The target was 3-dehydroquinate dehydratase from Clostridium perfringens.

Target sequence: MKIMVINGPNLNLLGIREKEIYGAKDFNQVIDYIKEEGKELGLEVNCFQSNIEGEIINFIHNAYFEKYDGIIINPGAYTHYSIAIYDALKGVEIPTVEVHLSNIHKREEFRHKSVTAPACIGQISGFGEYGYIMAMNALKNKIK

Starting binder sequence: SRFRELLRRIAEIAAENGQSGTVYFSEEFLEEDGVKPPGAPFDVSPDSEEELDELLDEYLEER

Predicted structure:
Amino acid sequence: MKIMVINGPNLNLLGIREKEIYGAKDFNQVIDYIKEEGKELGLEVNCFQSNIEGEIINFIHNAYFEKYDGIIINPGAYTHYSIAIYDALKGVEIPTVEVHLSNIHKREEFRHKSVTAPACIGQISGFGEYGYIMAMNALKNKIK
Amino acid sequence: SRFRELLRRIAEIAAENGQSGTVYFSEEFLEEDGVKPPGAPFDVSPDSEEELDELLDEYLEER
């Protein structure tokens, strides 16, 4: 089972800013953790990050062309307004779980809505890096 | 059910790491088990593992 993990804007600064919201690990430590736990679950996990909306869309398209079985996406702020990412996820029809490090439902009101979540089979929010592992378990459950 | 096993695993991960958060799964995801969808996100905390059956019954609307 091949899983693409996509991290959106500003996640490359994890461990430098807003540690109270995002936890103590830096981004590279989170990526290493994701890959290690994916291997323990018997998954092939490839991780990508971009601050650029169009590049995130291209990652999603690449998941289709390279025949990925699932997507885990943390779209960052694009969660709240990117119809383009929503359309890309809908168009490829790959089982997708949306993940957020902080609990977007316990923050500012404008963060409570996700325009991308309706294209996903689930949303996991507030568990730090452990949300990615929860998402991997959800995809294994869905995909069999 | 396989979905109950998934929620149990999520609760275990939350408890093992002292994390709290919110989960949501689509109606389409849940239909495989014939479970009525919950309609809203729900909270999971380190204490949820101890009350897992009640949490699952509320979320899945199983009677």
């Amino acid at each position: 089972m091949k899983i693409m993990v996509i991290n959106g804007p500003n996640l490359n600064l994890l461990g430098i800013r807003e540690k109270e919201i995002y936890g103590a690990k830096d981004f590279n430590q989170v990526i290493d953790y994701i890959k290690e736990e994916g291997k323990e679950l018997g998954l092939e996990v490839n991780c990508f990050q971009s601050n650029i909306e169009g590049e995130i869309i291209n990652f999603i398209h690449n998941a289709y062309f390279e025949k990925y079985d699932g997507i885990i996406i943390n779209p960052g702020a694009y969660t709240h307004y990117s119809i383009a990412i929503y359309d890309a996820l809908k168009g490829v029809e790959i089982p997708t779980v949306e993940v957020h490090l902080s609990n977007i439902h316990k923050r500012e009101e404008f963060r409570h809505k996700s325009v991308t979540a309706p294209a996903c089979i689930g949303q996991i929010s507030g568990f730090g890096e452990y949300g990615y592992i929860m998402a991997m378990n959800a995809l294994k459950n869905k995909i069999k | 059910s396989r979905f109950r096993e998934l929620l149990r695993r999520i609760a275990e991960i939350a408890a093992e790491n002292g994390q709290s958060g919110t989960v949501y799964f689509s109606e389409e995801f849940l239909e495989e088990d014939g479970v009525k969808p919950p309609g809203a996100p729900f909270d999971v905390s380190p204490d949820s593992e101890e009350e897992l059956d009640e949490l699952l019954d509320e979320y899945l609307e199983e009677r």

All structures and binding effects here were predicted rather than measured, so experiments might show something different.

## Mutant 1: the second helix

Binder phenylalanine 29, which rested against the target's Ile121 and Lys142, was changed to leucine. Predicted binding was essentially unchanged, and the starting design remained the incumbent. Leucine kept the Lys142 contact but lost Ile121, suggesting that the ring's extra reach mattered little.

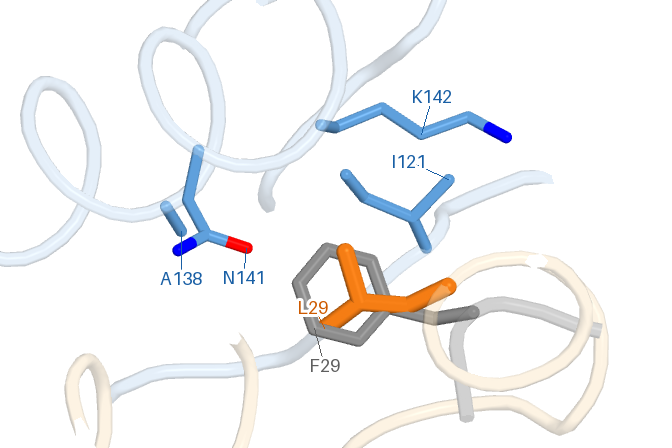
Phenylalanine 29 to leucine, with the old side chain in gray, the new one in orange, and target residues Ile121, Ala138, Asn141 and Lys142 in blue. Throughout, dashed lines are the polar contacts of just the one model drawn; the description keeps to bonds found in a majority of the models.

## Mutant 2: positions 33 and 44

Aspartate 33, with no steady target contact, became asparagine, and valine 44, against the target's Phe127, became isoleucine. The modelled interface improved, and this mutant became the incumbent. Binder Ile44 stayed on Phe127 and Asn33 grazed the target's Asn141, although binder Phe25 lost contact with target Gly122 and Ala138. The larger aliphatic side chain may have covered the aromatic ring better, but neither mutation was tested alone.

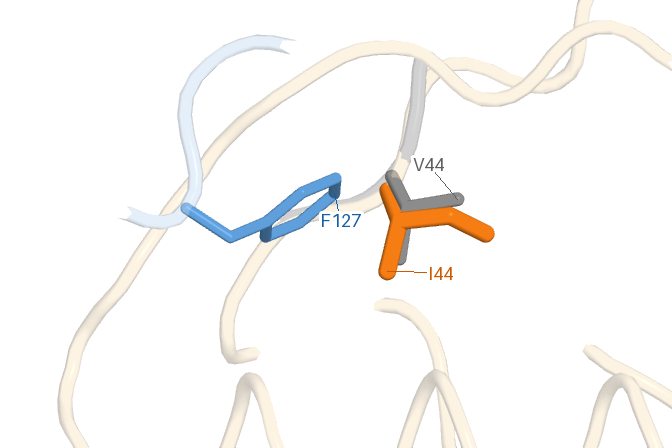
Valine 44 to isoleucine beside target Phe127.

## Mutant 3: positions 22 and 29

Threonine 22 was changed to tyrosine, and phenylalanine 29 to arginine. The threonine had hydrogen-bonded to target Asn103, touched His105 and paired its backbone with Ser125; the phenylalanine had met target Ile121, Asn141 and Lys142. The pair was predicted to impair binding severely and was dropped. No reliable binding pose emerged. Tyrosine may have crowded the strand pairing, or arginine may have been repelled by the target's Lys142.

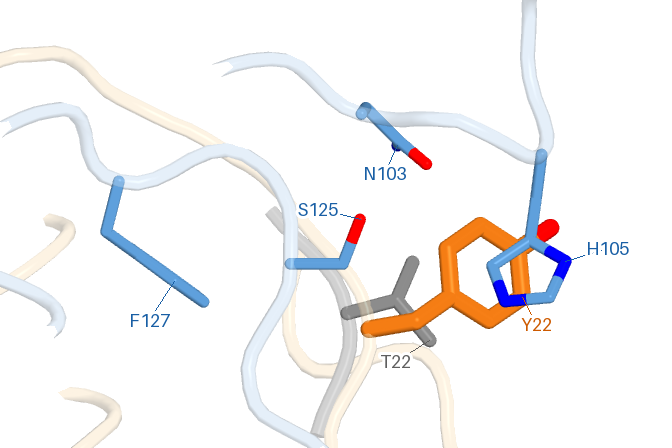
Threonine 22 to tyrosine with target Asn103, His105, Ser125 and Phe127.

## Mutant 4: positions 2, 21 and 24

This mutant changed arginine 2 to asparagine, glycine 21 to glutamine and tyrosine 24 to phenylalanine. The arginine had hydrogen-bonded to target Lys140 and Asn141 and touched Lys144. The glycine had skimmed target Asn103 and Ser125 through Phe127, and the tyrosine had paired with target Gln123. The combination was computed to be highly unfavorable and was discarded. The binder could not be placed with confidence. Adding a side chain where glycine lay so near the target was a plausible, unproven cause.

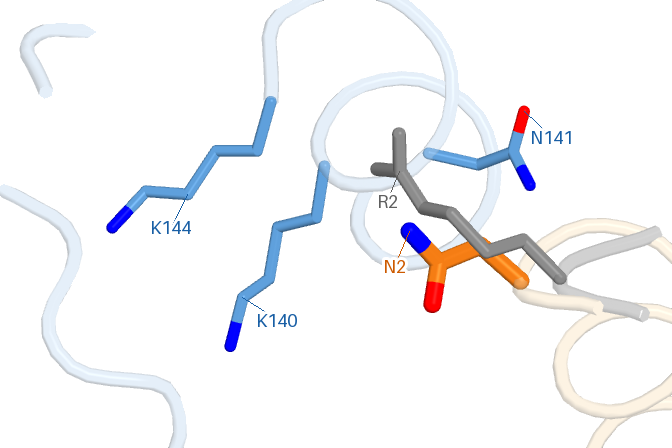
Arginine 2 to asparagine, overlaid on the incumbent's pose, with target Lys140, Asn141 and Lys144.

## Mutant 5: positions 2, 7 and 26

Arginine 2 became proline, leucine 7 became methionine and serine 26 became asparagine. The arginine had engaged target Lys140, Asn141 and Lys144, the leucine had no steady partner, and the serine had paired its backbone with target Ile121. Predicted binding was improved, and all three mutations were carried forward.

Binder Pro2 kept only the backbone hydrogen bond to target Asn141, so the arginine side chain appeared dispensable. Met7 made no steady contact. Asn26 preserved the pairing and added a hydrogen bond to the backbone of target Cys120, while binder Phe25 regained target Ala138. The new bond may have secured the strand's end, and proline often suits the start of a helix, but their contributions were not separated.

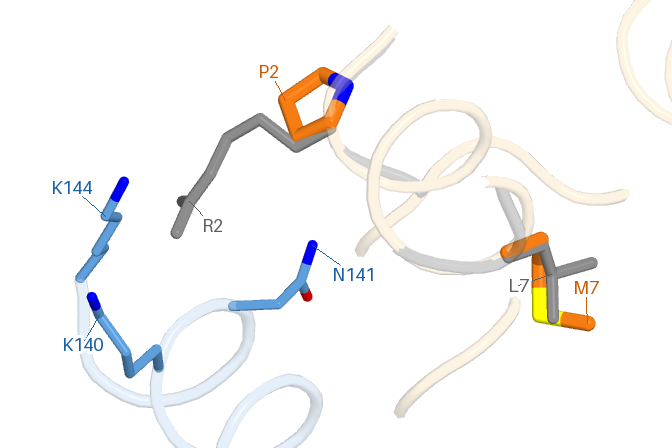
Arginine 2 to proline and leucine 7 to methionine, with target Lys140, Asn141 and Lys144.

## Mutant 6: positions 3, 6 and 25

The mutations were phenylalanine 3 to arginine, leucine 6 to isoleucine and phenylalanine 25 to tyrosine. On the target, the first had brushed Asn141, the second had lain across Asn137, Ala138 and Asn141, and the third had met Ala138. The mutant was predicted to destabilize the complex greatly, so the incumbent stood. Without a dependable pose, the cause was uncertain; altered branching or an added hydroxyl may have fitted poorly around the target's Ala138.

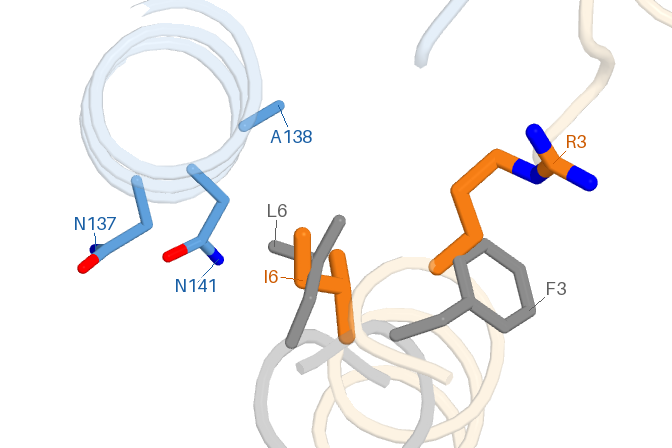
Leucine 6 to isoleucine and phenylalanine 3 to arginine, with target Asn137, Ala138 and Asn141.

## Mutant 7: the first helix

Alanine 11, which had no steady target contact, was changed to tyrosine. This was computed to be favorable and gave a new incumbent. The tyrosine made no steady contact either, so the interface did not explain the gain; better packing within the binder was one possibility.

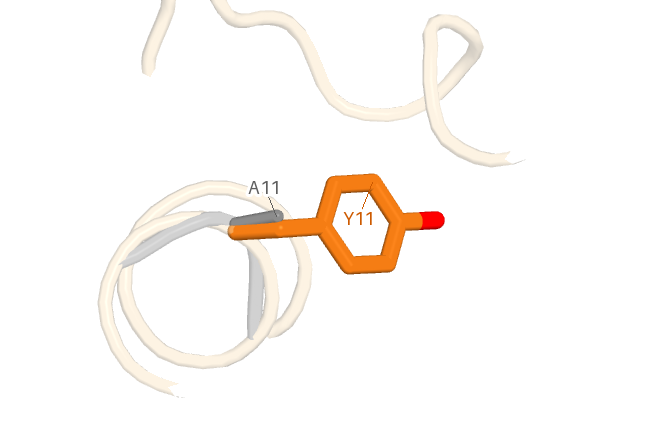
Alanine 11 to tyrosine, with no target residue close enough to draw.

## Mutant 8: positions 3, 10 and 19

Phenylalanine 3 became tyrosine, isoleucine 10 became methionine and glutamine 19 became asparagine. They had respectively grazed target Asn141, contacted Met134, and leaned on Phe127 and Tyr130. Predicted binding was sharply reduced, and none was kept. All these contacts survived, and binder Met10 even reached target Ile124. The contacts therefore did not account for the loss, though flexible methionine may have fitted less snugly than isoleucine.

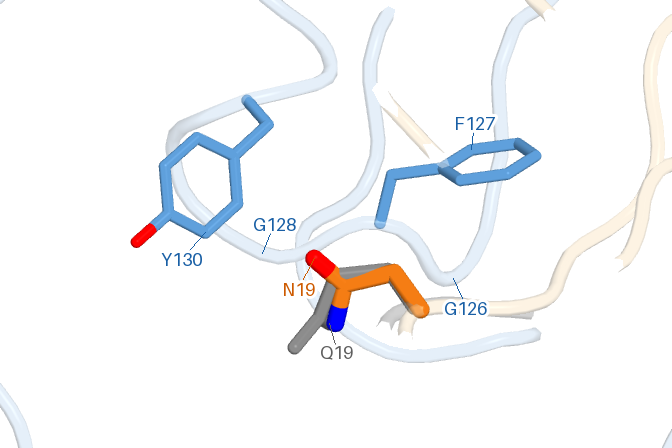
Glutamine 19 to asparagine with target Gly126, Phe127, Gly128 and Tyr130.

## Mutant 9: the third helix

Glutamate 49 was changed to lysine, glutamate 50 to alanine and tyrosine 59 to leucine, none having steadily touched the target. The set was predicted to stabilize the complex and entered the incumbent. The replacements also stayed off the interface, and binder Thr22 lost its contacts with target Asn103 and His105. Easing charge repulsion in this acidic helix might have helped, but the contacts offered no explanation.

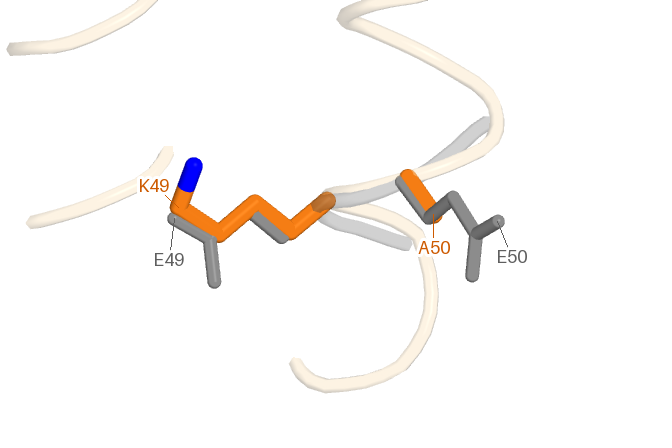
Glutamate 49 to lysine and glutamate 50 to alanine, with no target residue close enough to draw.

## Mutant 10: positions 18, 41 and 55

Glycine 18 became aspartate, proline 41 became threonine and leucine 55 became arginine; none had a steady target partner. Predicted binding stayed about level, leaving the incumbent in place. The new residues found no partners either. Binder Thr22, Val23 and Glu32 picked up contacts with target Asn103, Ile124 and Lys142, respectively, without evident benefit.

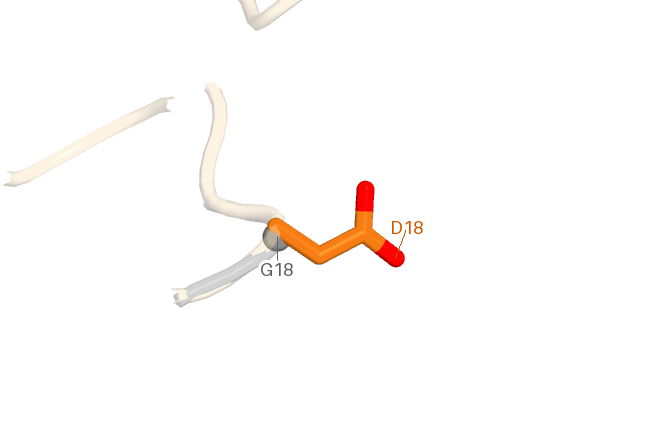
Glycine 18 to aspartate, with no target residue close enough to draw.

## Mutant 11: positions 3, 10 and 14

This mutant changed phenylalanine 3 to arginine, isoleucine 10 to lysine and alanine 14 to leucine. The first had lightly touched target Asn141, while the others had sat against target Met134 and Phe127, respectively. The mutations were predicted to impair binding heavily and were rejected. No trustworthy pose was found. A charge on this hydrophobic patch, or extra bulk against its ring, could have been responsible. Every mutant altering binder Phe3 had also fared badly, though always with other mutations.

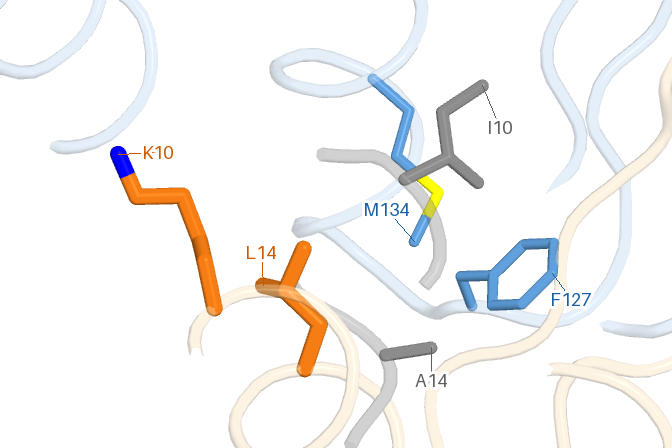
Isoleucine 10 to lysine and alanine 14 to leucine, overlaid on the incumbent's pose, with target Phe127 and Met134.

## Mutant 12: the loop after the first helix

Glycine 18, without a steady target contact, was changed to aspartate on its own. Predicted binding was reduced, and the glycine was retained. Aspartate made no steady contact, though binder Val23 gained target Ile124. Glycine may have suited the turn out of the helix; if so, the accompanying mutations in mutant 10 had masked the cost.

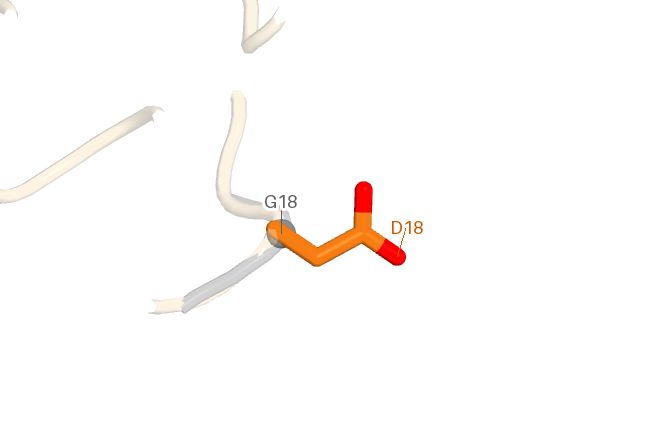
The single mutation glycine 18 to aspartate, with no target residue close enough to draw.

## Mutant 13: positions 19 and 24

Glutamine 19, against target Phe127 and Tyr130, became leucine. Tyrosine 24, which touched target Gly122 and paired with Gln123, became phenylalanine. The modelled interface was about as good as before, and the incumbent was kept. Leucine met both target rings, and phenylalanine held Gln123 while losing Gly122. Binder Thr22 regained target Asn103 and His105. Neither the old amide nor the hydroxyl seemed essential.

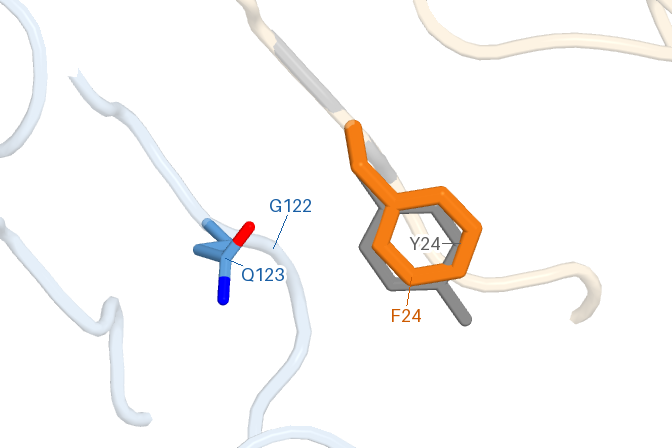
Tyrosine 24 to phenylalanine with target Gly122 and Gln123.

## Mutant 14: positions 6, 17 and 24

Leucine 6 became valine, asparagine 17 became arginine and tyrosine 24 became phenylalanine. The leucine had spanned target Asn137, Ala138 and Asn141, the asparagine had hydrogen-bonded to target Tyr130, and the tyrosine had met target Gly122 and Gln123. The modelled interface deteriorated markedly, and the mutant was set aside.

Valine no longer reached target Asn137, and arginine touched Tyr130 without the hydrogen bond. Binder Phe29 and Asn33 also lost target Asn141. Phenylalanine still paired with target Gln123 and had been tolerated in mutant 13, making the two helix mutations the likelier causes.

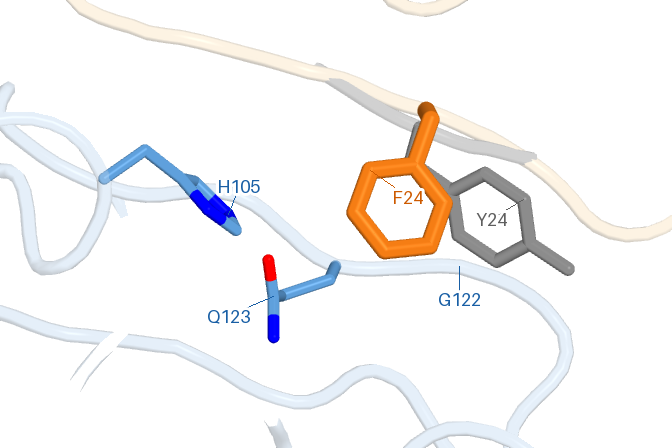
Tyrosine 24 to phenylalanine with target His105, Gly122 and Gln123.

## Mutant 15: positions 35, 36 and 55

Valine 35 became isoleucine, lysine 36 became aspartate and leucine 55 became arginine, all at positions without steady target contacts. Predicted binding was effectively unchanged, and they were not adopted. The replacements remained off the interface, probably explaining the tolerance. Among other shifts, binder Glu28 formed a salt bridge with target Lys142, with no net gain.

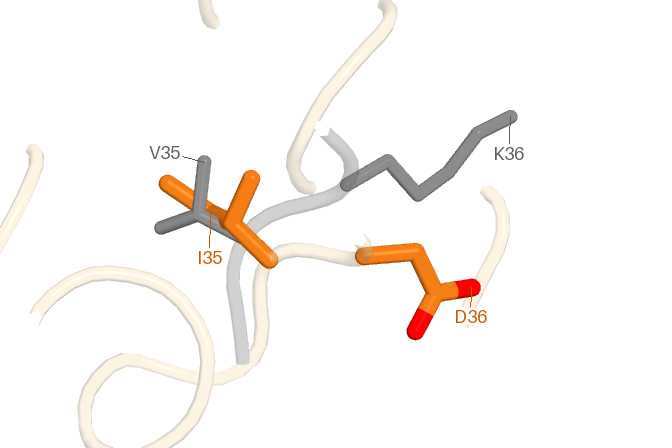
Valine 35 to isoleucine and lysine 36 to aspartate, with no target residue close enough to draw.

## Mutant 16: positions 9, 13 and 14

The mutations were arginine 9 to tyrosine, isoleucine 13 to valine and alanine 14 to glycine. On the target, arginine had skimmed Asn137, isoleucine had covered Tyr130, Ile133 and Met134, and alanine had met Phe127. The combination was computed to be strongly unfavorable and was not kept.

Tyrosine contacted target Ile133 and Met134 and hydrogen-bonded to Asn137. However, valine lost Ile133, glycine only brushed Phe127 and Met134, and binder Pro2 and Leu6 lost target Asn141. Thinner hydrophobic packing and a helix weakened by glycine may have outweighed the new contacts.

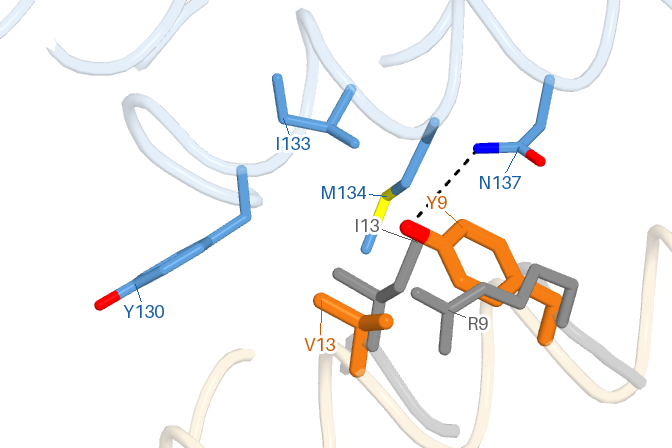
Isoleucine 13 to valine and arginine 9 to tyrosine, with target Tyr130, Ile133, Met134 and Asn137.

## Mutant 17: positions 5, 9 and 26

Glutamate 5 became arginine, arginine 9 became aspartate and asparagine 26 became proline. The glutamate had no steady partner, the arginine had grazed target Asn137, and the asparagine had hydrogen-bonded to the backbones of target Cys120 and Ile121. Predicted binding was greatly reduced, and the incumbent stayed.

Binder Arg5 made no steady contact and Asp9 touched target Asn137. Proline still lay against target Ile121 but lost the hydrogen bonds, and binder residues 24, 25 and 29 also shed contacts. Lacking a backbone NH, proline probably disrupted the strand pairing, although it was not tested alone.

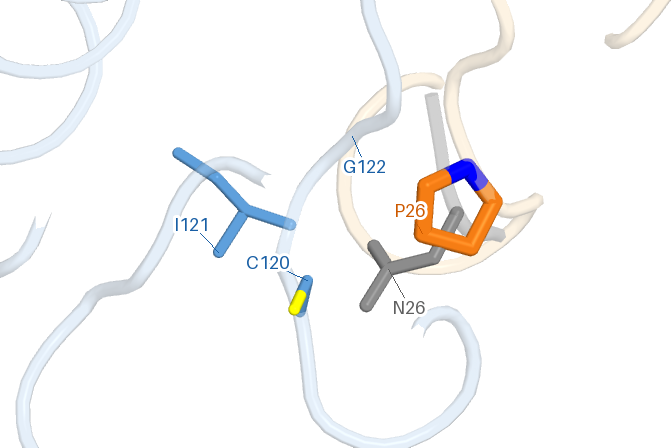
Asparagine 26 to proline with target Cys120, Ile121 and Gly122.

## Mutant 18: the two strands

Tyrosine 24, against target Gly122 and Gln123, became arginine, and isoleucine 44, against target Phe127, became leucine. The pair left predicted binding much the same and was not carried forward. Arginine lost Gly122 but kept the backbone pairing with Gln123, and leucine stayed on Phe127. Position 24 appeared to matter mainly for its backbone.

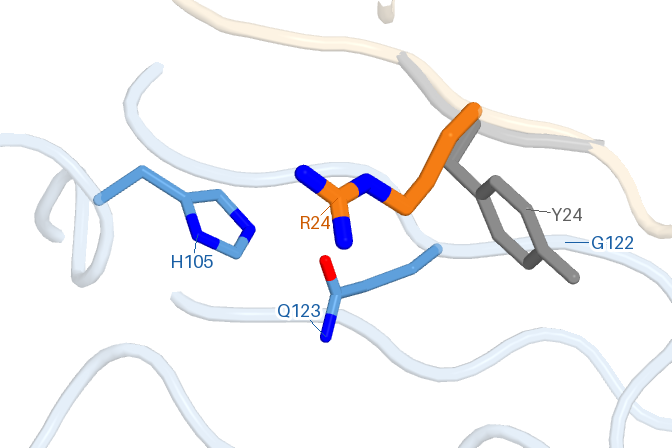
Tyrosine 24 to arginine with target His105, Gly122 and Gln123.

## The resulting design

The best design was mutant 9, which accumulated the mutations of mutants 2, 5, 7 and 9. Its predicted binding was far better than the starting design's, and its interface was modelled with confidence.

Final binder sequence: SPFRELMRRIYEIAAENGQSGTVYFNEEFLEENGVKPPGAPFDISPDSKAELDELLDELLEER

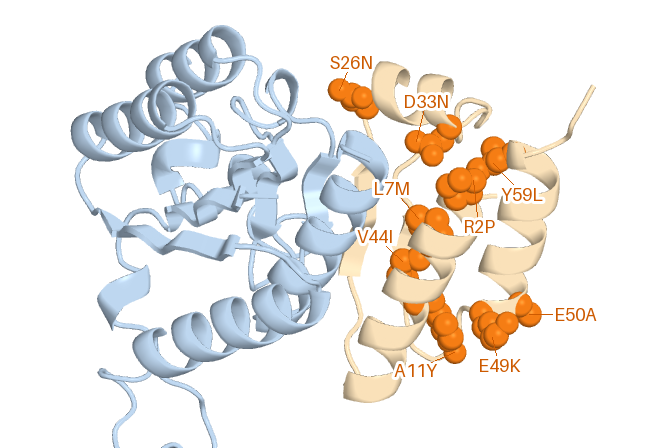
The whole final complex, with the target in pale blue, the binder in pale orange and side chains differing from the start as orange spheres.

## What the target wanted

The predictions favored a binder strand pairing through the backbones of residues 22, 24 and 26 with target Ser125, Gln123 and Ile121. Position 24 accepted tyrosine, phenylalanine or arginine, while asparagine at 26 added a bond to target Cys120.

They also favored hydrophobic cover from the first helix: binder Leu6 against target Asn137, Ala138 and Asn141, Ile10 and Ile13 on target Met134, and small Ala14 on target Phe127. Binder Val23 and an aliphatic residue at 44 shared that ring, and binder Phe25 met target Ala138. At the edges, binder Asn17 hydrogen-bonded to target Tyr130, binder Asn33 and the backbone of Pro2 bonded to target Asn141, and binder Glu32 formed a salt bridge with target Lys142. Position 19 accepted glutamine or leucine, and position 29 phenylalanine or leucine.

The predictions disfavored aspartate in place of binder Gly18. With less certainty, because the mutations came in groups, they disfavored proline at 26, bulk at 21 or 22, arginine at 17 or 29, replacing Phe3 or Phe25, and resizing, reshaping or charging the helix face at 6, 10, 13 and 14.